The surface this binder covered was a patchwork of helices and loops, with hydrophobic side chains and exposed glycines bordered by polar and charged groups. It belonged to a bacterial protein, alkyl hydroperoxide reductase subunit F. Every structure and binding outcome here came from computation; nothing was measured.

The target sequence: MALFEEKIQQQLKEILKSMKEEVTIVNFTQEIECPMCRETRLFVEEIGSLSEKLKVKVYNFVTDKEIAMRYKIDKIPAIALLDKDEKDYGIRFYGLPGGYEINSFLGAILELSGKREPIPDELMKRIKSIDRDIHIQVFVSLGCPHCPAAVSTAHRLAMENEHITADMIDANNFVPLSQKYNVTGVPKIVFNDKFELIGAHPLNTFLDVIDRLKDYGINID

The starting binder, an 86-residue miniprotein: EENFLEAIDEAMELMEEIKELLRDGDDDFDDDDFDEEMKEADKAFSKVVKAYAENGSDEDEELYRRFMLAYQIMVIAVNMYFHSKQ

Predicted complex (target, then binder):
């Protein structure tokens, strides 16, 4: 069953034509007790059908538990993106990446396919110097036009440094988690459960917060 | 429950207005006015989410899921409309 009208399908196909290499979309789902899992799978499968360079793999969160654990998936619906060599950079979408998040979803696909925007050398040196595990959670609302920029920035950091993992989290789909982090405005960006940003911010601001985590780690007993 | 159904009705009405604007999208209309309509729809969407969390029943789940998907598809259509004007 098609989710998108023919006009929208053609626009999505046109965007995906700019992919250079293959990308694999990995969807973790379950048939029961998972709001939006069925809808997310339909979404992923339809997007995947729009390009021969997209592959889709669907796993059951429970019966394929070993695979879910390998990708460190702890909530569903979940999407991971892999490059042409099936390398996992730690890029995650938790929830259906619909609404305005179609932009961060397509953006991540294009970047993993080989279409990455250049980063100034100074900032790239800062990214590559990160030697601690960083987990970035970007809480969004799917109707938030400024949220995709924050998601894409976090995902790009994960692409450039193996110590960084980055999640888009639909705040309306994961309500208890959103309450835990007191998400009252979006985007809300949480770094290692310790520091946060509210609103869209440039890459250098993400790096400034990550630098504070270095200080935090030195001062923690 | 009554708050949930009222929130759904309000959100659906705003969604239909936006869908009509997209059908007439060859007409030249102000992007700022469109942003205001989307802001109102996002507010209504948030009310639905809150009402379901506070007052939703198991019987409301199917309607809630259908609404959630429809809203997301509408916002994608809005986004693609602006891409096509590039």
């Amino acid at each position: 069953m098609a989710l998108f009208e023919e006009k929208i399908q053609q626009q999505l196909k046109e965007i995906l034509k700019s992919m250079k290499e293959e990308v694999t979309i990995v969807n973790f789902t379950q048939e029961i007790e998972c709001p939006m899992c069925r809808e997310t799978r339909l979404f992923v499968e339809e997007i995947g059908s729009l390009s021969e360079k997209l592959k889709v793999k669907v796993y059951n969160f429970v019966t394929d538990k070993e695979i879910a654990m390998r990708y460190k998936i702890d909530k569903i619906p979940a999407i991971a993106l892999l490059d042409k060599d099936e390398k996992d950079y730690g890029i995650r979408f938790y929830g259906l990446p619909g609404g305005y998040e179609i932009n961060s979803f397509l953006g991540a696909i294009l970047e993993l396919s080989g279409k990455r925007e250049p980063i100034p050398d100074e900032l790239m040196k800062r990214i590559k110097s990160i030697d601690r595990d960083i987990h970035i959670q970007v809480f969004v609302s799917l109707g938030c036009p400024h949220c995709p920029a924050a998601v894409s920035t976090a995902h790009r950091l994960a692409m450039e440094n193996e110590h960084i993992t980055a999640d888009m989290i639909d705040a309306n789909n994961f309500v208890p988690l959103s309450q835990k982090y007191n998400v009252t405005g979006v985007p809300k960006i949480v770094f290692n459960d310790k520091f946060e940003l509210i609103g869209a911010h440039p890459l250098n601001t993400f790096l400034d917060v990550i630098d504070r985590l270095k200080d935090y780690g030195i001062n923690i007993d | 429950e009554e708050n949930f159904l009222e929130a759904i009705d309000e959100a659906m009405e705003l969604m239909e207005e936006i869908k009509e604007l997209l059908r007439d999208g060859d007409d030249d209309f102000d992007d700022d006015d469109f942003d205001e309509e989307m802001k109102e729809a996002d507010k209504a969407f948030s009310k639905v989410v809150k009402a379901y969390a506070e007052n939703g029943s198991d019987e409301d789940e199917e309607l809630y899921r259908r609404f959630m998907l429809a809203y997301q598809i509408m916002v994608i259509a809005v986004n693609m409309y602006f891409h096509s004007k590039q």

In the starting model, the binder's third helix made most of the contacts, running from the target's M36 and E39, past G98 and G99, to Q11 and I15. Its second helix touched target N172. A script chose the edits, and each variant was built on and compared with the best design so far, which we'll call the baseline.

## Variant 1: Along the third helix

We begin with E61→L, V75→S and I76→A, together flagged as probably looser than the baseline. Binder position 61 had no steady contact before or after. Serine at 75 kept the target's G99 but lost Y100, while alanine at 76 kept F4 and I102 but lost G98 and G99. Glycines leave backbone exposed for a partner to cover, and these shorter side chains presumably covered it less well. The starting design remained the baseline.

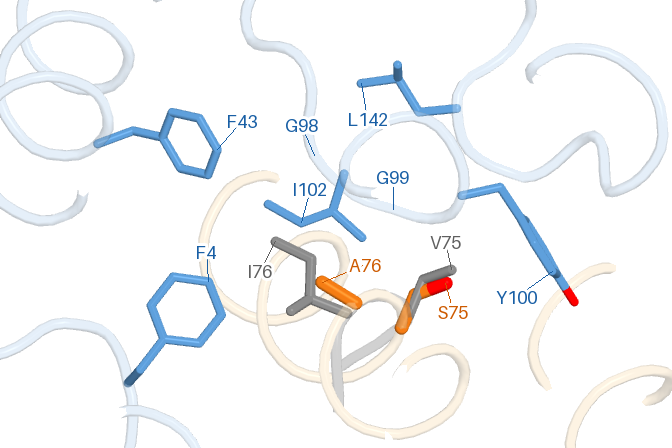
I76→A and V75→S near target F4, G98, G99, Y100 and I102, with old side chains gray, new ones orange and target residues blue. Dashes in these pictures mark polar contacts in a single prediction; the text follows the consensus of the predictions, so the two can differ.

## Variant 2: Position 49

Due to V49→A, the predicted interaction was greatly reinforced. This second-helix position lay against the target's N172 either way, but things changed around it. Binder D42 gained a hydrogen bond to the backbone of target G143, and binder A53 reached target V175. A salt bridge formed between binder E62 and target R38, while that between binder R65 and target E39 disappeared. The smaller alanine may have let the helix settle closer. This became the baseline.

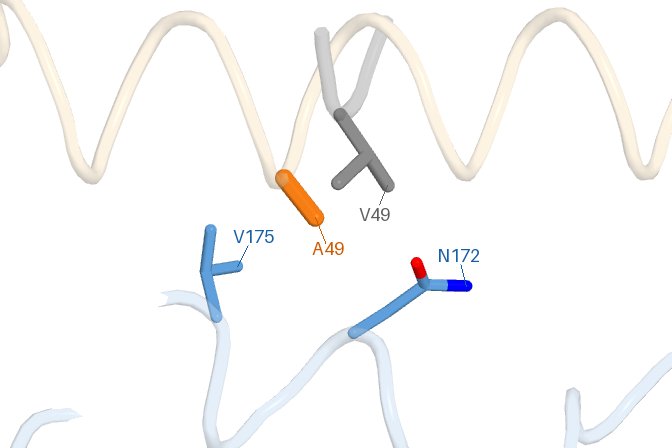
V49→A beside target N172 and V175.

## Variant 3: Positions 45, 61 and 68

When introduced together, F45→Y, E61→D and M68→W severely impaired predicted binding. On the binder's third helix, tryptophan at 68 kept the target's M36 and added L96 and L142, while aspartate at 61 lost a faint contact with P35. On the second helix, tyrosine at 45 only grazed target N172, where phenylalanine had rested, and binder D42 lost its hydrogen bonds to target S141 and G143. Added bulk may have displaced that helix, though no single edit could be blamed.

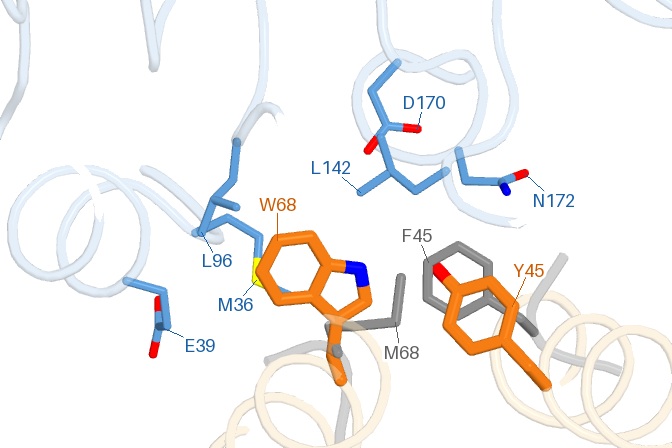
M68→W and F45→Y among target M36, L96, L142 and N172.

## Variant 4: Positions 45, 64 and 65

With F45→I, Y64→S and R65→H introduced, predicted affinity fell sharply. Isoleucine at binder position 45 scarcely reached the target's N172. On the third helix, serine gave up the tyrosine's contact with target P35. Histidine touched P35 and M36, but lacked the arginine's hydrogen bond to the P35 backbone and its reach to target R38 and E39. Removing a positive charge near R38 might sound helpful, but any benefit was apparently outweighed.

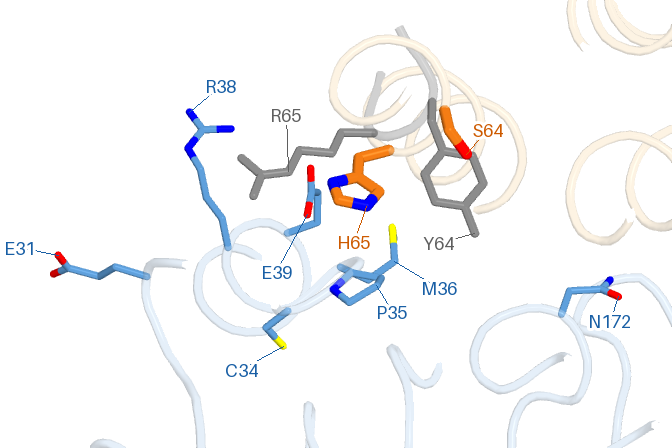
R65→H and Y64→S near target P35, M36, R38 and E39.

## Variant 5: Position 38

The binder edit M38→R was flagged as probably looser than the baseline. On the second helix, methionine had only brushed the target's Y100, whereas arginine hydrogen-bonded to it and lay against both Y100 and P145. The contacts didn't explain the decline, though partly burying a charge can cost more than a hydrogen bond repays.

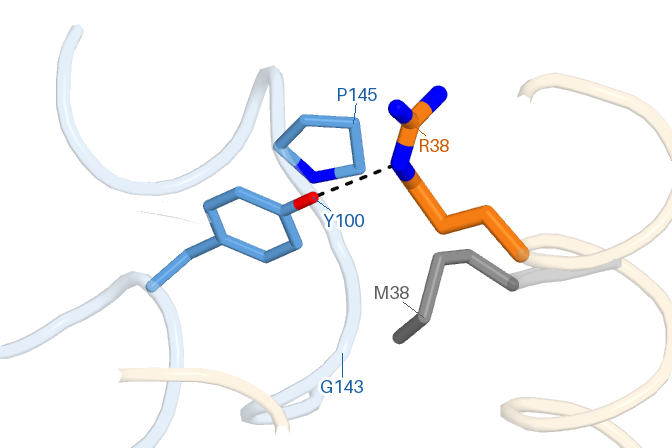
M38→R beside target Y100, G143 and P145.

## Variant 6: Positions 38, 42 and 72

Due to M38→F, D42→Q and Q72→E, the predicted interaction was badly undermined. The variant couldn't be placed on the target with confidence, so we have only the old contacts to reason from. Binder M38 had skimmed target Y100, D42 had hydrogen-bonded to target S141 and G143, and Q72 had nestled among target L96, G98 and L142. Disturbing those bonds or putting a charge between leucines could each have hurt.

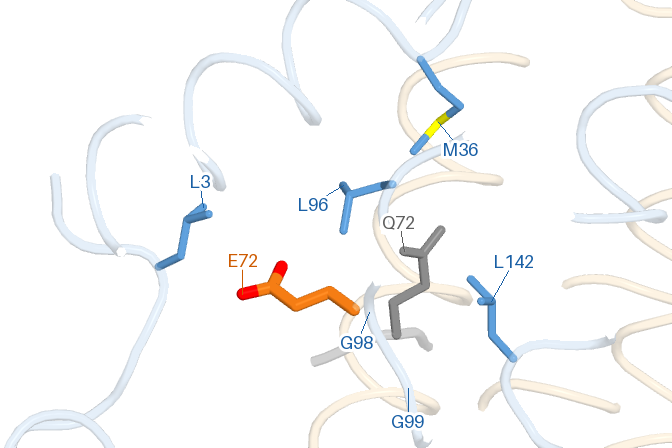
Q72→E near target L96, G98, G99 and L142, with the variant superimposed on the earlier design's pose.

## Variant 7: Position 80

When introduced into this binder, M80→F had no appreciable effect on predicted binding. Near the end of the third helix, phenylalanine kept the target's I8, Q11, L12 and I15, but lost I102 and a backbone hydrogen bond to Q11. This largely greasy patch seemed to accept either hydrophobic side chain. The baseline kept methionine.

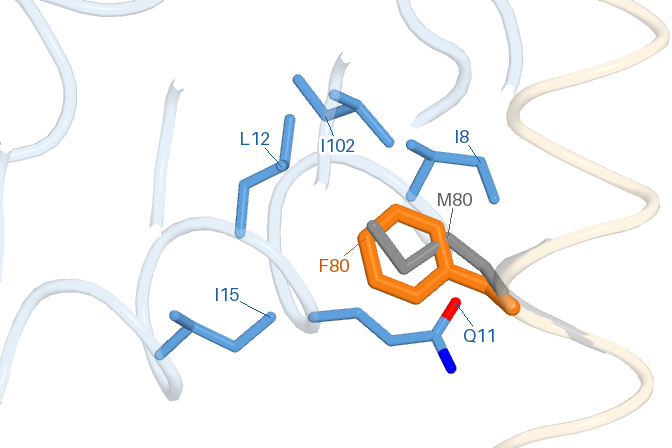
M80→F against target I8, Q11, L12 and I15.

## Variant 8: Positions 42, 64 and 76

With D42→M, Y64→D and I76→Y introduced, predicted affinity dropped steeply, and no reliable binding arrangement emerged. Methionine couldn't reproduce binder D42's hydrogen bonds to the target's S141 and G143. Aspartate replaced the ring that had covered target P35, and tyrosine was a bulky substitute for an isoleucine fitted among target F4, G98, G99 and I102. Any of these could have contributed.

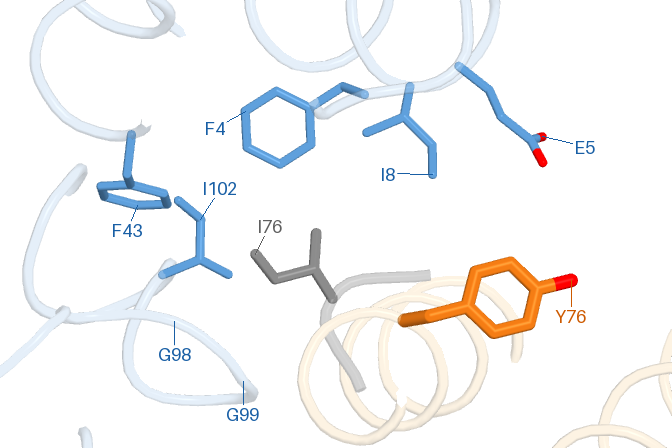
I76→Y near target F4, G98, G99 and I102, with the variant overlaid on the earlier design's pose.

## Variant 9: Position 42

D42→T was flagged as probably much looser than the baseline. Here we see this second-helix position changed alone. Aspartate had hydrogen-bonded to the target's S141 and the backbone of G143, and threonine hardly reached either. A carboxylate is well suited to accepting bonds from a hydroxyl and a backbone amide, and a branched, neutral side chain apparently couldn't stand in for it.

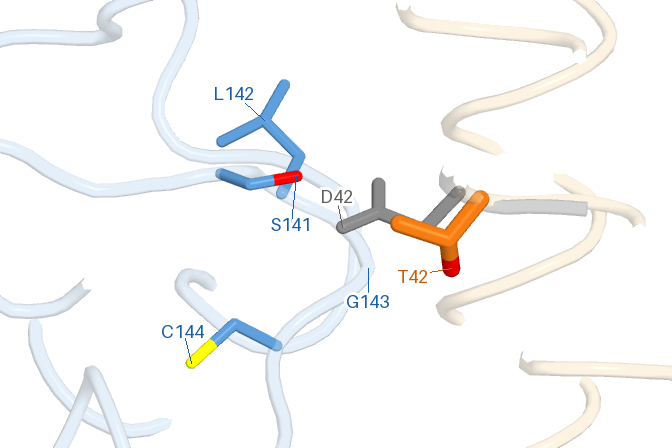
D42→T at the target loop of S141, L142, G143 and C144.

## Variant 10: Position 46

The edit S46→T left the predicted interaction essentially undisturbed. One turn along the binder's second helix from D42, threonine preserved serine's hydrogen bond to the target's N172 and added some packing against it. Both residues offer a hydroxyl, and the extra methyl group seemed to earn little. Serine stayed.

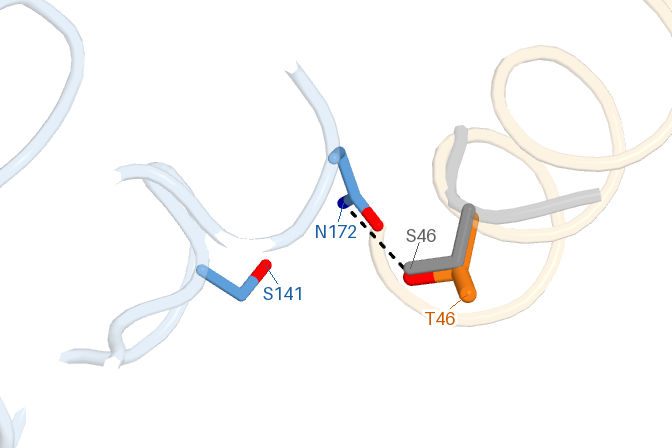
S46→T near target S141 and N172.

## Variant 11: Position 50

When introduced into the binder's second helix, K50→G made no real difference to predicted binding. Lysine had made only glancing contact with the target's Q179, and glycine made no steady contact. There was probably little to lose at this edge of the interface, and the edit wasn't carried forward.

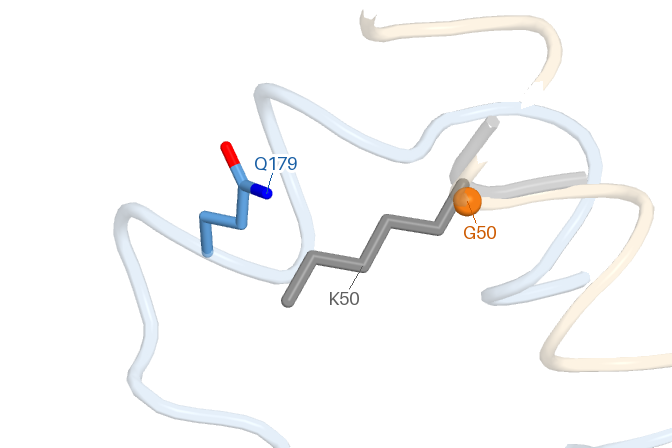
K50→G near target Q179.

## Variant 12: Positions 42, 72 and 75

With D42→S, Q72→N and V75→A introduced, predicted affinity fell a long way. Serine at binder position 42 still hydrogen-bonded to the target's S141 but lost G143. Asparagine at 72 kept target L96 and G98, but lost L142 and the backbone hydrogen bond with G99. Alanine at 75 no longer reached target Y100. All the new side chains were smaller, and the cost may have been cumulative.

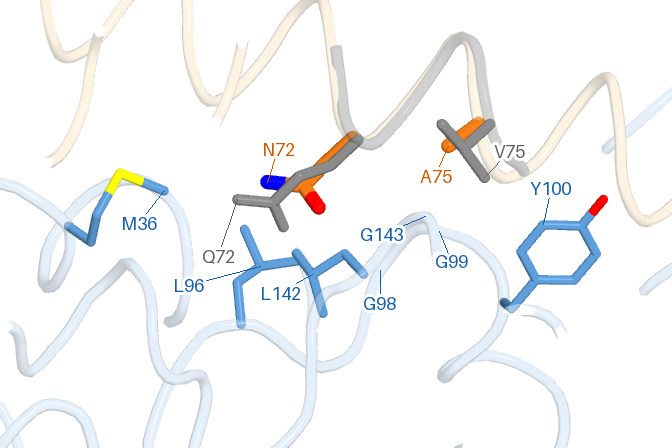
Q72→N and V75→A near target L96, G98, G99, Y100 and L142.

## Variant 13: Positions 49, 65 and 72

Together, A49→L, R65→M and Q72→Y were flagged as probably far looser than the baseline. Leucine at binder position 49 still met the target's N172, but binder D42 came away from target S141 and G143. Methionine at 65 touched target P35 and M36 without the arginine's hydrogen bond, and tyrosine at 72 lost target L96. The result fitted the idea that position 49 needed to be small, without isolating it.

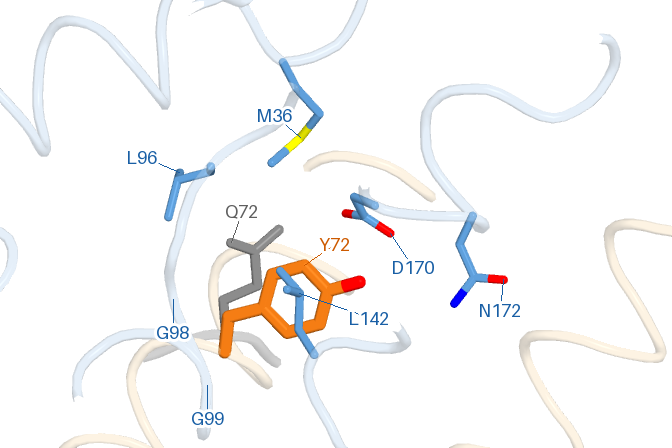
Q72→Y among target L96, G98, G99 and L142.

## Variant 14: Positions 54, 77 and 80

Due to E54→R, A77→P and M80→R, the predicted interaction was seriously undermined. Binder position 54, on the second helix, lost a marginal contact with the target's Q179. Proline at 77, like alanine, just grazed target I8, but proline tends to disrupt a helix. Arginine at 80 lost all of methionine's steady contacts, including target I8, L12 and I15. A charge on that greasy patch and a distorted third helix were both plausible causes.

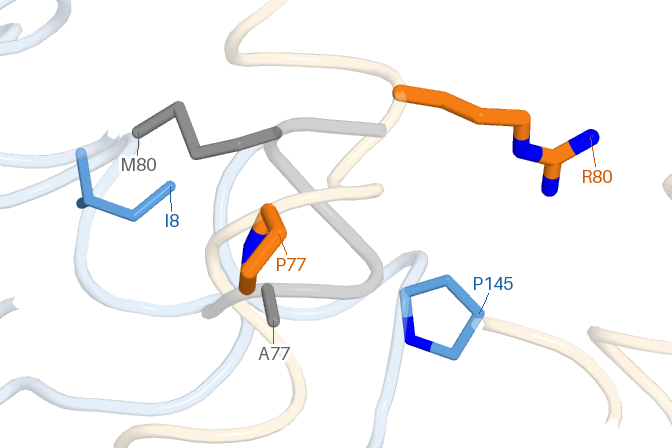
M80→R and A77→P with target I8 and P145, the old binder superimposed on the new pose.

## Variant 15: Position 79

When introduced into the binder's third helix, N79→V left predicted binding about where it was. Valine kept the contact with the target's Y100, gave up the hydrogen bond to N103 and picked up I102. Hydrophobic packing may have compensated for the polar contact. The baseline retained asparagine.

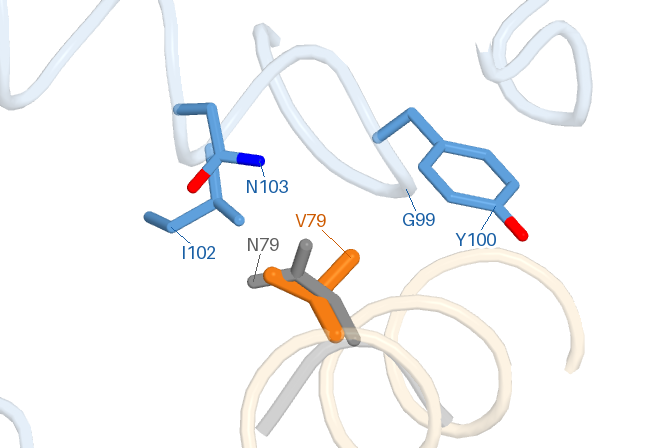
N79→V among target Y100, I102 and N103.

## Variant 16: Position 46 again

With S46→Q introduced, predicted affinity held steady. The binder's longer glutamine lost the hydrogen bond to the target's N172 and only skimmed that residue and S141. Taken with the threonine result, this suggested that the bond contributed little. Again, serine stayed.

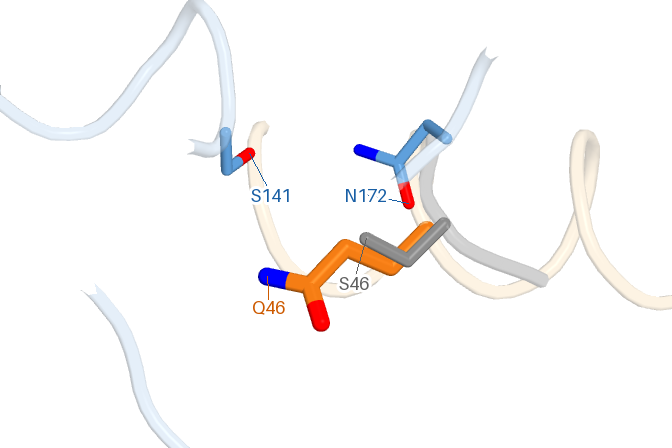
S46→Q beside target S141 and N172.

## Variant 17: Positions 10, 37 and 72

E10→R, E37→V and Q72→I were flagged as probably tighter than the baseline. Binder positions 10 and 37, on the first and second helices, made no steady target contact before or after. Isoleucine at 72 preserved the contacts with the target's L96, G98 and L142 and the backbone hydrogen bond with G99. Elsewhere, binder M38 settled against target Y100, while D42 lost its hydrogen bond to target G143 and M80 lost target I15.

A hydrophobic side chain between leucines was an attractive explanation, but the other edits also removed negative charge, and none was tested alone. All three were carried forward.

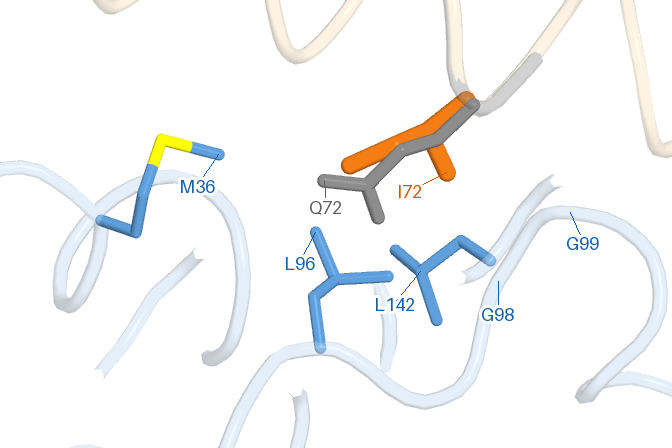
Q72→I among target L96, G98, G99 and L142.

## What this target wanted

That was the best design overall. It carried E10→R, E37→V, V49→A and Q72→I, had a confidently modelled interface, and was predicted to bind far better than the start.

The final sequence: EENFLEAIDRAMELMEEIKELLRDGDDDFDDDDFDEVMKEADKAFSKVAKAYAENGSDEDEELYRRFMLAYIIMVIAVNMYFHSKQ

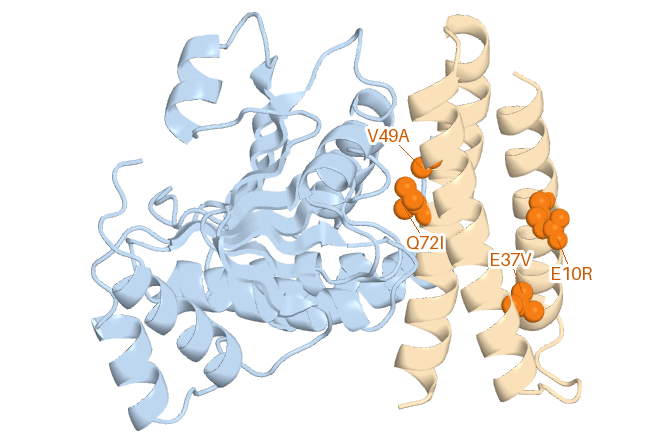
The final complex, with the target pale blue, the binder pale orange and side chains that differ from the start as orange spheres.

So what did the predictions favor? The clearest lessons lay on the binder's second helix: a small alanine at 49, against target N172, and aspartate at 42, facing target S141 and G143. Every variant that replaced that aspartate fared far worse, although the final design did without its bond to G143.

On the third helix, the predictions favored medium-sized hydrophobic residues, namely I72, V75 and I76, over the target's stretch from L96 to I102, along with M68 against target M36. Binder Y64 and R65 covered target P35, and E62 paired with target R38. Evidence for these came from grouped edits or modelled contacts alone, so it was less direct. Binder position 80 accepted methionine or phenylalanine, and positions 46, 50 and 79 tolerated the changes tried.

The predictions argued against arginine at binder position 38 and, more tentatively, against bulk at 49 or 68, aromatic rings at 72 or 76, shrinking 75 and 76, charge at 72 or 80, and proline within the third helix. Above all, they favored edits that let both helices sit against the target together, since extra contacts at one residue were no guarantee of tighter predicted binding.